# Side-chain requirements of a minibinder against an FeS cluster biogenesis domain

A binding site built from β-strands and loops poses a problem of desolvation. This one mixes nonpolar side chains with charged groups and backbone amides, and a binder must bury the former without stranding the latter away from water or a partner. The target is an FeS cluster biogenesis domain-containing protein from the PVC group, and the binder is a 92-residue minibinder.

Target sequence: MSVSDTPALQLTEKAAQQIATLLGPDKAQKGLRVFVEAGGCSGLSYGMELNTRQPQDAELEQFGVKIFLDEEAASYLKGSVIDYADGLTGAGFRIQNPNARHTCGCGKSFEA

Starting design: PPRYRFEVTLTDRDGRPRTFRVTFRQERRSDGSYMLYIRFEFLGRLRPGRPDEPLFAMVPLEDRPMSPEEVRRYIEEENAELDLREAARLLQ

Structure prediction before any mutation:
């Protein structure tokens, strides 16, 4: 079994409902894909999109919505919550990550 | 990867100006419509040292993408609508 991840990321029910609505007919093959990429000299940036599962992604399902996480995202985003709430531009998604670390000067770029 | 990047200053619900770095891209969906993905990164000093809690919007479009100028206008107009909603609430 290659599935070793426990759920590292949770969706609120509101976030899941909105993602299902946005997926529409694509829900059969797609889900919310969350990933981490290098940002700046020493930081990490989150990304999310509606896409298919990549070969190495962990797969979760919450409220009938599939979530795909690459290995780095699964590790870095442990304990995070994605919420959907009214934002400055109407409605939007936020990642609330209790483990976010960003240090000036001493932080490594994540070796990811 | 993000295709376009610009900065915008928007007024939040508390009346405070906030500057965001905006990156966006668009993808054609299987039904021929488009999805616009917008990522907002705070550039102001709401909480120094906390750079990585972006806001994401996912906006379904019709059968054609927006130009970069249209995307900027959409973002700016959405915030103007929020101000008007607050005023309209008082006219009940």

All structures and outcomes described here are computed predictions, and none is an experimental measurement. Each step compares a variant with the parent, meaning the best design so far. Substitutions are always in the binder, and target residues are identified as such.

## Step 1

Against the parent, Arg18Tyr, Ser30Glu and Phe56Gln together are predicted to be far worse, and the variant cannot be placed reliably. In the parent, Phe56 on strand 4 lies against target Tyr46, Gly47, Met48 and Ile95, while its backbone hydrogen-bonds to that of target Phe93. Ser30 hydrogen-bonds to target Asp26, and Arg18 has no lasting contact. Polar glutamine plausibly suits the nonpolar patch poorly, although its effect is not isolated.

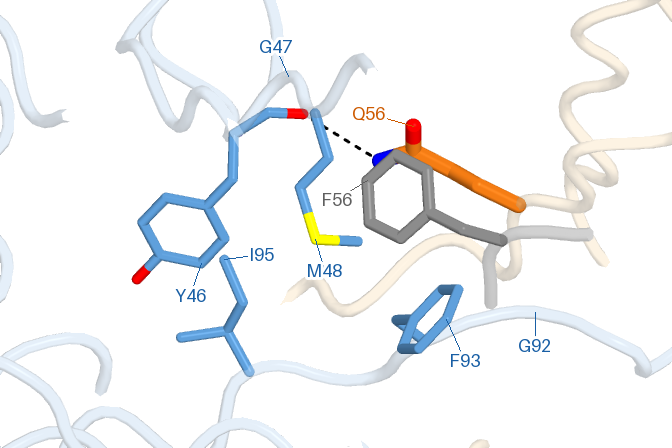
Phe56Gln, with the old side chain gray, the new one orange, and target residues including Tyr46, Met48 and Ile95 blue. In every panel, a dashed line is a polar contact in that particular model; the text goes by what most predictions agree on, which may be fewer bonds.

## Step 2

For binding to the target, the loop substitutions Pro1Ser, Asp14Glu and Asp52Pro are predicted to be beneficial, and all are carried forward. Positions 1 and 14 stay out of the interface. Asp52 grazes target Tyr46, whereas Pro52 grazes target Thr103 and Ser109, and the shifted binder gains a salt bridge from Arg3 to target Glu37. Proline may stiffen the approach to strand 4, but it cannot be credited alone.

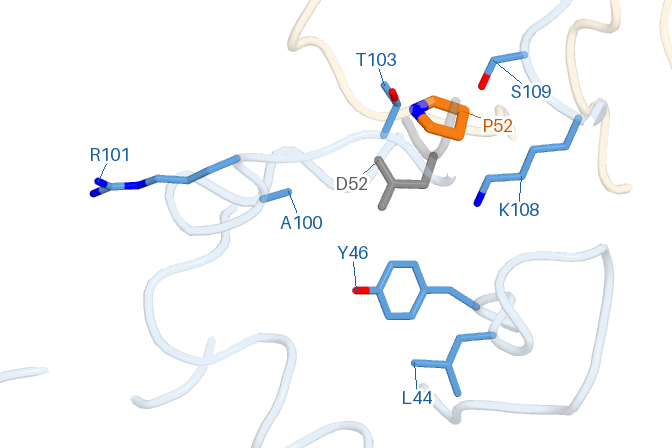
Asp52Pro near target Tyr46, Thr103 and Ser109.

## Step 3

The model indicates that Asn79Leu weakens the interface. Neither side chain at this helix position holds a contact with the target. The binder shifts and Glu27 leaves the like-charged target Glu49, which should if anything help, so the contacts do not explain the result.

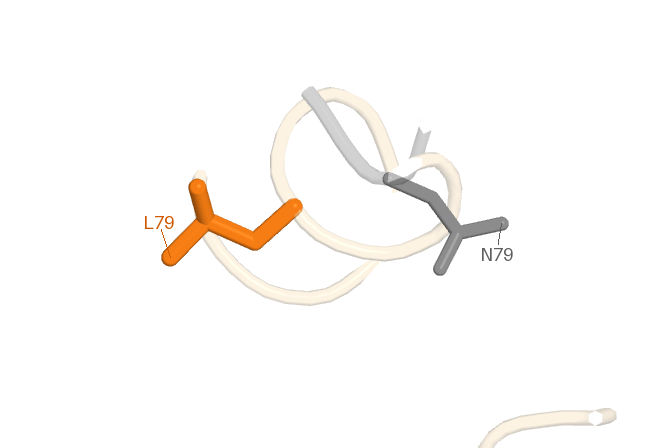
Asn79Leu, with no target residue near enough to draw.

## Step 4

Relative to the parent, Tyr37Arg, Arg39Asn and Glu41His are computed to be far worse, leaving no dependable binding geometry. All lie on strand 3. In the parent, Tyr37 rests on target Glu49 and hydrogen-bonds to the backbone of target Leu50. Arg39 pairs with target Glu37 and bonds to the backbone of target Tyr46, while Glu41 only brushes target Ser45. Removing these interactions together probably leaves the strand poorly anchored.

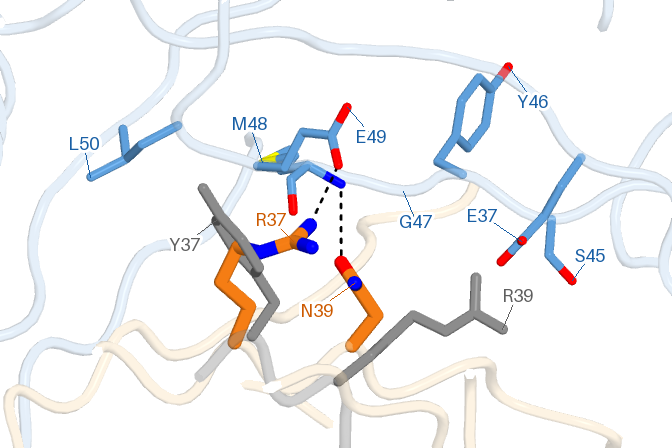
Tyr37Arg and Arg39Asn with target Glu37, Tyr46, Glu49 and Leu50.

## Step 5

For predicted binding, Arg13Ser, Met35Tyr and Leu43Ala are strongly detrimental. Loop positions 13 and 43 make no stable contact before or after. On strand 3, Met35 leans on target Leu22, whereas Tyr35 hydrogen-bonds to that residue's backbone and meets target Leu50. The binder moves and Pro60 loses target Leu22, suggesting that the rigid ring is hard to accommodate.

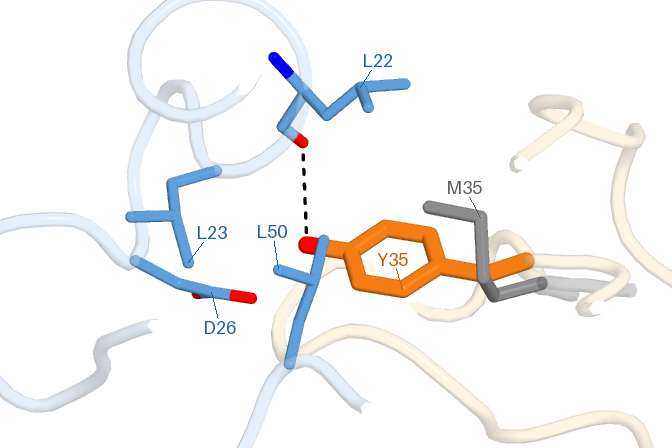
Met35Tyr beside target Leu22 and Leu50.

## Step 6

According to the model, Ser30Glu strengthens the interface, and it enters the parent. Ser30, in a loop, skims target Asp26, while Glu30 has no steady partner. As the binder shifts, Arg85 gains a salt bridge to target Asp86 and Pro51 leaves target Ala100, so the benefit appears indirect. This substitution is therefore an unlikely cause of the loss in step 1.

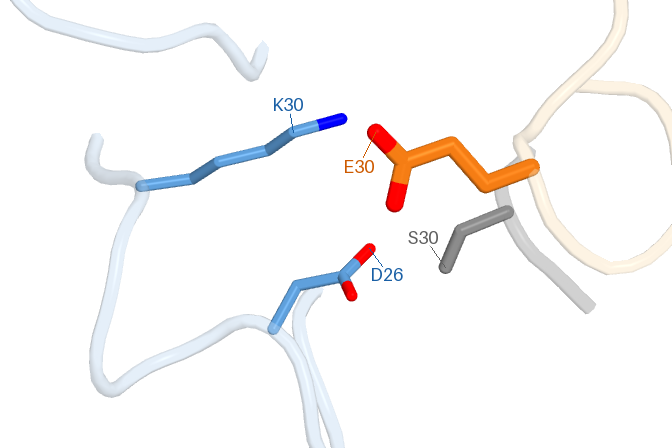
Ser30Glu near target Asp26 and Lys30.

## Step 7

Compared with the new parent, Asn79Leu is again predicted to be worse. Here Asn79 hydrogen-bonds to the backbone of target Leu88, which a leucine side chain cannot do. The binder shifts, parting Leu10 from target Leu88 and Thr89, and Arg18 from target Leu88. Since step 3 has no such bond to lose, an effect on the binder's own helix may underlie both results.

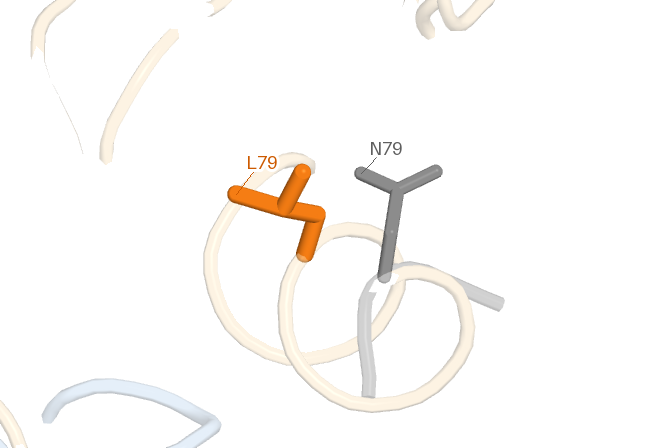
Asn79Leu, with the old binder superposed on the new pose and no target residue close enough to draw.

## Step 8

For binding, Tyr37Leu, Pro48Leu and Phe56His are expected to be highly detrimental, and no reliable complex emerges. Leucine lacks the hydroxyl with which Tyr37 can reach the backbone of target Leu50. Histidine offers a smaller, more polar ring to the patch around target Met48, and the loop gives up a proline that rests on target His102. Any of these changes could contribute.

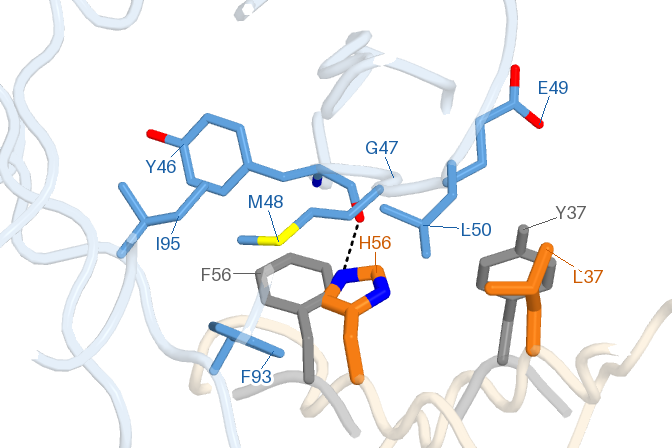
Phe56His and Tyr37Leu with target Tyr46, Met48, Glu49 and Leu50.

## Step 9

In the model, Glu41Thr weakens the interface. In this parent, Glu41 reaches from strand 3 to target Gly40 and Cys41 and hydrogen-bonds to the latter's backbone. Thr41 merely grazes target Glu111 and Ala112, although Phe56 gains contact with target Phe93. The cost could come from the lost contacts in this pose or from threonine's branched shape.

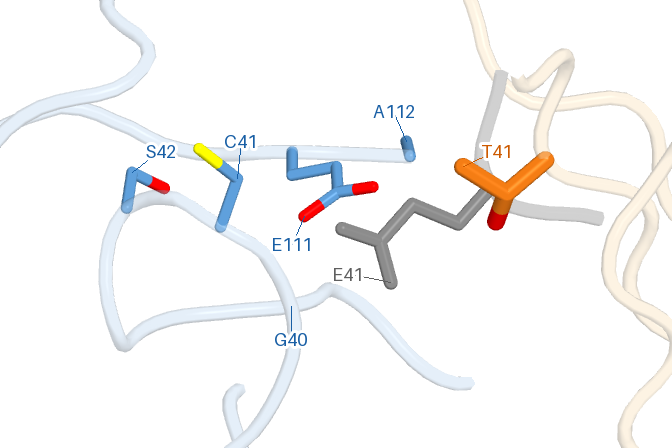
Glu41Thr with target Gly40, Cys41, Glu111 and Ala112.

## Step 10

Against the parent, Glu30Ser, Glu41Ala and Asp83Leu are predicted to be better, and all are carried forward. The restored Ser30 skims target Asp26, Ala41 gives up target Gly40 and Cys41, and helix position 83 remains out of contact.

The binder resettles, with Leu10 and Arg18 leaving the target's Leu88 loop. In exchange, Pro54 forms a backbone hydrogen bond with target Ile95, Leu55 meets target Phe93, and Leu82 meets target Ala85. Longer strand pairing plausibly outweighs the losses. No single substitution can be credited, but the Glu41 contacts are evidently dispensable in this combination.

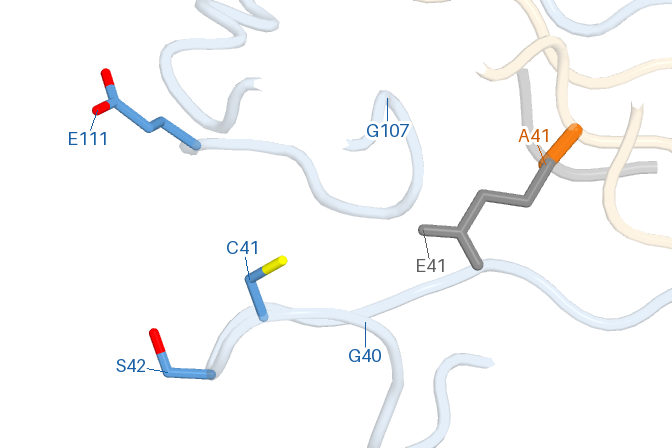
Glu41Ala near target Gly40, Cys41 and Ser42.

## Step 11

For modelled binding, Phe56Ala, Glu62Arg and Arg85Glu are severely detrimental. The binder adopts a different pose, in which Ala56 retains only target Tyr46 and the backbone bond to target Phe93 is gone. Glu85 lacks the bond that Arg85 makes to the backbone of target Asp86, and position 62 stays uninvolved. A methyl group probably covers too little of the nonpolar patch.

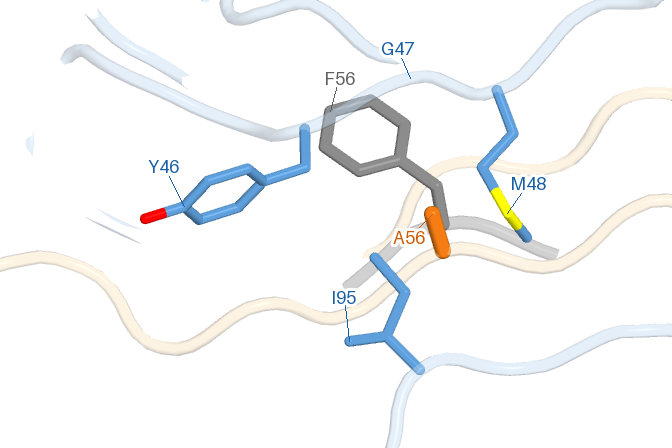
Phe56Ala with target Tyr46, Met48 and Ile95, the old binder being superposed on the new pose.

## Step 12

The model finds that Ser30Arg, Met58Gln and Arg85Phe greatly weaken the interface, leaving the binder's placement uncertain. In the parent, Met58 on strand 4 sits among target Leu22, Met48, Leu50 and Phe93. Glutamine has similar length, but its amide is probably costly to bury there. Losing the Arg85 bond to target Asp86, or altering the slight contact of Ser30 with target Asp26, may also matter.

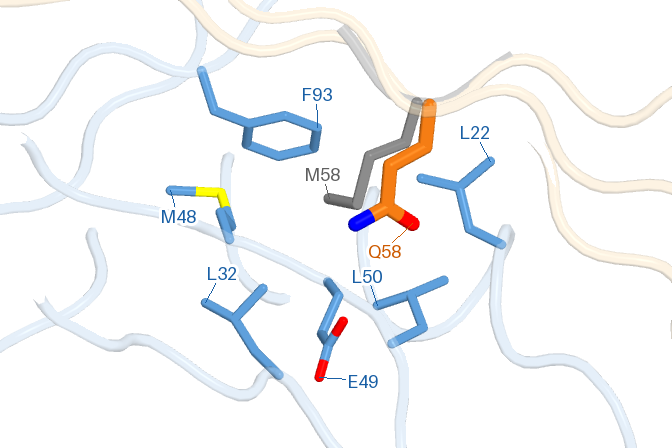
Met58Gln among target Leu22, Met48, Leu50 and Phe93, with the variant superposed on the earlier pose.

## Step 13

Relative to the parent, Leu55Lys, Glu78Asp and Arg89His are computed to be worse. Leu55 on strand 4 covers target Gly92, Phe93 and Arg94, whereas Lys55 puts a presumably repulsive charge beside that arginine. On the helix, Asp78 loses a faint contact with target Thr89 and Gly90, and His89 only brushes target Arg94, against which Arg89 rests. Leu82 and Arg85 also release target Ala85 and Asp86, respectively.

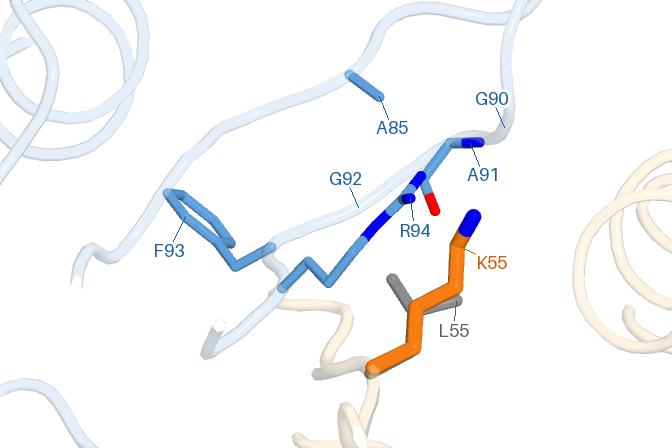
Leu55Lys beside target Gly92, Phe93 and Arg94.

## Step 14

For binding to the target, Arg3Tyr, Ser30Lys and Leu55Trp are predicted to be detrimental. Tyr3 replaces the salt bridge to target Glu37 with a hydrogen bond, and Lys30 finds no partner. Trp55 keeps the leucine's contacts and adds target Ala85, but Leu82 loses that same residue, which suggests that the indole crowds the helix. Arg85 also leaves target Asp86, and Glu53 leaves target Gln96.

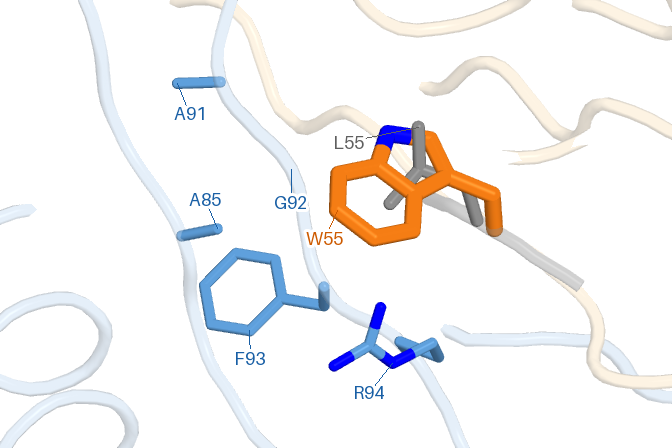
Leu55Trp with target Ala85, Phe93 and Arg94.

## Step 15

The model indicates that Glu53Arg, Phe56Leu and Glu86Leu sharply weaken the interface. Leu56 keeps target Met48 and the backbone bond to target Phe93, but misses target Tyr46, Gly47 and Ile95. The contact of Glu53 with target Gln96 disappears, as does the salt bridge from Glu86 to target Arg94. Backbone pairing shifts, with Met58 gaining target Ala91 and Pro54 losing target Ile95. Reduced burial and lost charge pairing may both contribute.

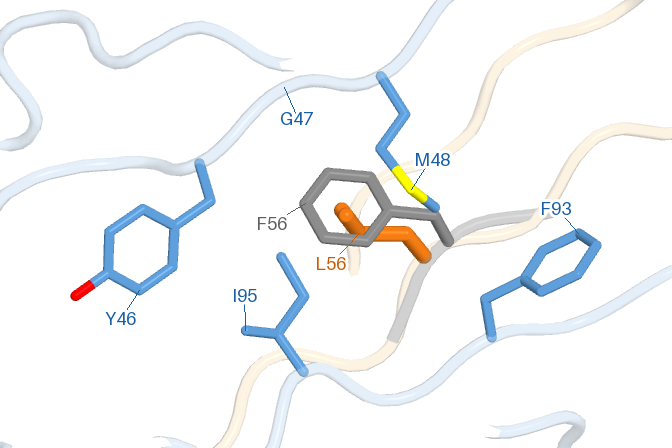
Phe56Leu with target Tyr46, Met48, Phe93 and Ile95.

## Step 16

Compared with the parent, Met35Trp is predicted to be worse. Tryptophan presses on target Leu22 and Leu50, which methionine only brushes here. The binder shifts and gains contacts through Pro52 and Met58, but Leu55 loses target Gly92 and Phe93, and Leu82 loses target Gly90. As with tyrosine in step 5, added bulk seems to improve local contact at the expense of packing elsewhere.

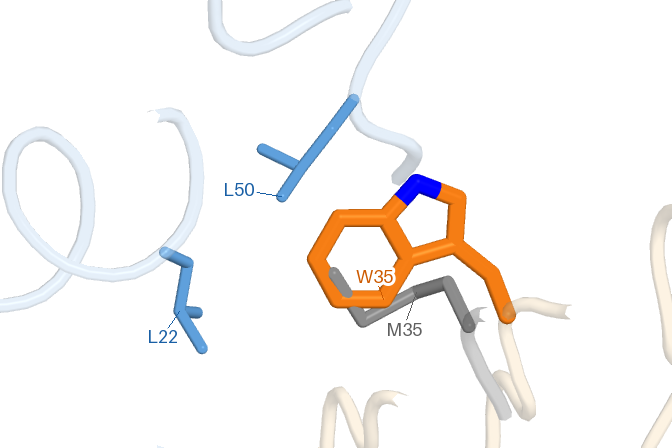
Met35Trp beside target Leu22 and Leu50.

## Step 17

For predicted binding, Met58Val is detrimental. Valine retains target Leu22 and Phe93 and gains a backbone bond to target Ala91, but no longer reaches target Met48 or Leu50. Despite new contacts with target Leu88 and Ala100, the neighboring Pro54 and Leu55 lose packing. Nonpolar character alone appears insufficient without methionine's reach.

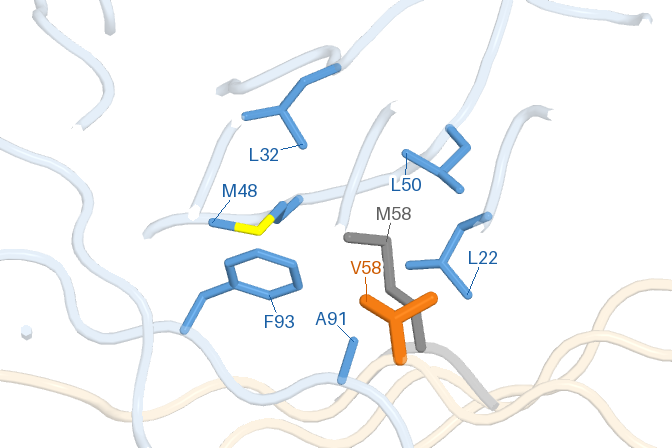
Met58Val among target Leu22, Met48, Leu50 and Phe93.

## Step 18

According to the model, Arg21Gly, Glu27Ser and Phe56Asp weaken the interface. Asp56 keeps target Met48 and the backbone bond to target Phe93, but abandons the rest of the patch. On strand 2, Gly21 and Ser27 remove like-charge encounters with target Lys108 and Glu49, respectively. That relief, with new hydrogen bonds from Arg25, Arg50 and Met58, may explain why the loss is smaller than in the other variants lacking Phe56.

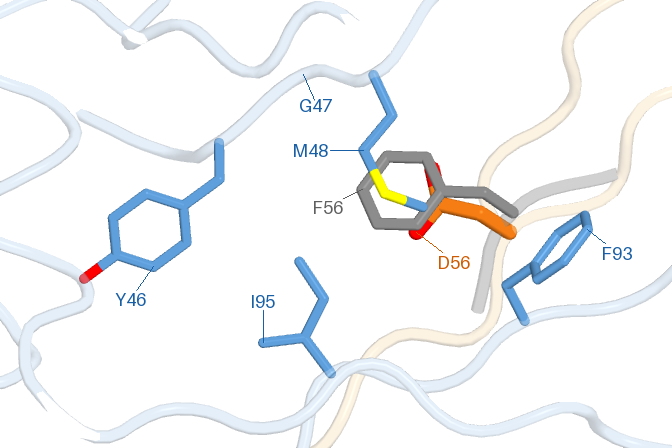
Phe56Asp with target Tyr46, Met48, Phe93 and Ile95.

## Step 19

Against the parent, Arg39Glu, Glu78Leu and Glu86Asn are computed to be far worse. Position 39 makes only glancing contacts, with target Ser45 and Tyr46 before and target Tyr46 and Lys108 after. Leu78 settles on target Thr89, but Asn86 forfeits the salt bridge to target Arg94, and Pro54 loses its backbone bond to target Ile95. The altered charges may unsettle strand pairing, although their effects cannot be separated.

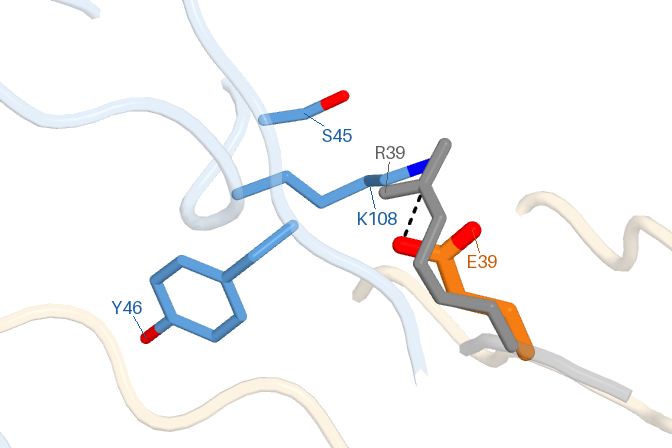
Arg39Glu near target Ser45, Tyr46 and Lys108.

## What the target favors

The best design is the step 10 variant, which ranks far above the start and has a confidently predicted interface. It carries Pro1Ser, Asp14Glu, Glu41Ala, Asp52Pro and Asp83Leu.

Final design: SPRYRFEVTLTDREGRPRTFRVTFRQERRSDGSYMLYIRFAFLGRLRPGRPPEPLFAMVPLEDRPMSPEEVRRYIEEENAELLLREAARLLQ

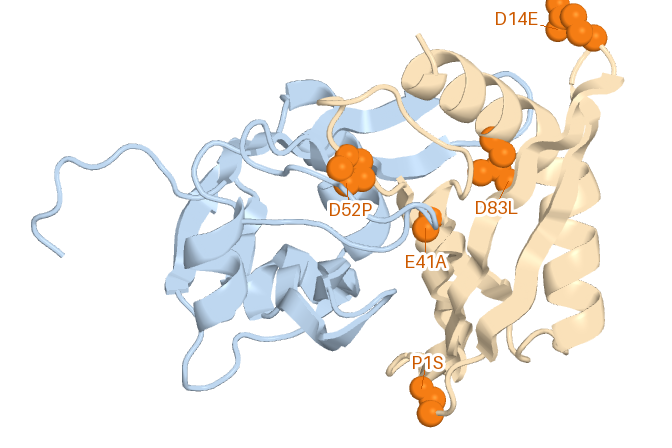
The final complex, with the target pale blue, the binder pale orange, and side chains that differ from the start as orange spheres.

The predictions favor a binder whose backbone, at positions 54 and 56, pairs with target Ile95 and Phe93, and whose adjoining side chains cover the nonpolar surface. They prefer phenylalanine at 56, a long and flexible methionine at 58, and a moderately sized leucine at 55. Of these preferences, only that at 58 is tested by a lone substitution.

Around this core, the favored design keeps Tyr37 bonded to the backbone of target Leu50, a slender methionine at 35 and asparagine at 79. Complementary charges line the rim, where Arg3, Arg25 and Glu86 pair with target Glu37, Glu49 and Arg94, respectively.

The predictions disfavor variants with smaller or polar residues at 56 and 58, aromatic bulk at 35, lysine or tryptophan at 55, or no acid at 86. They also favor judging the whole pose, since a side chain that adds local contacts can displace others, while one that makes none can accompany a better fit.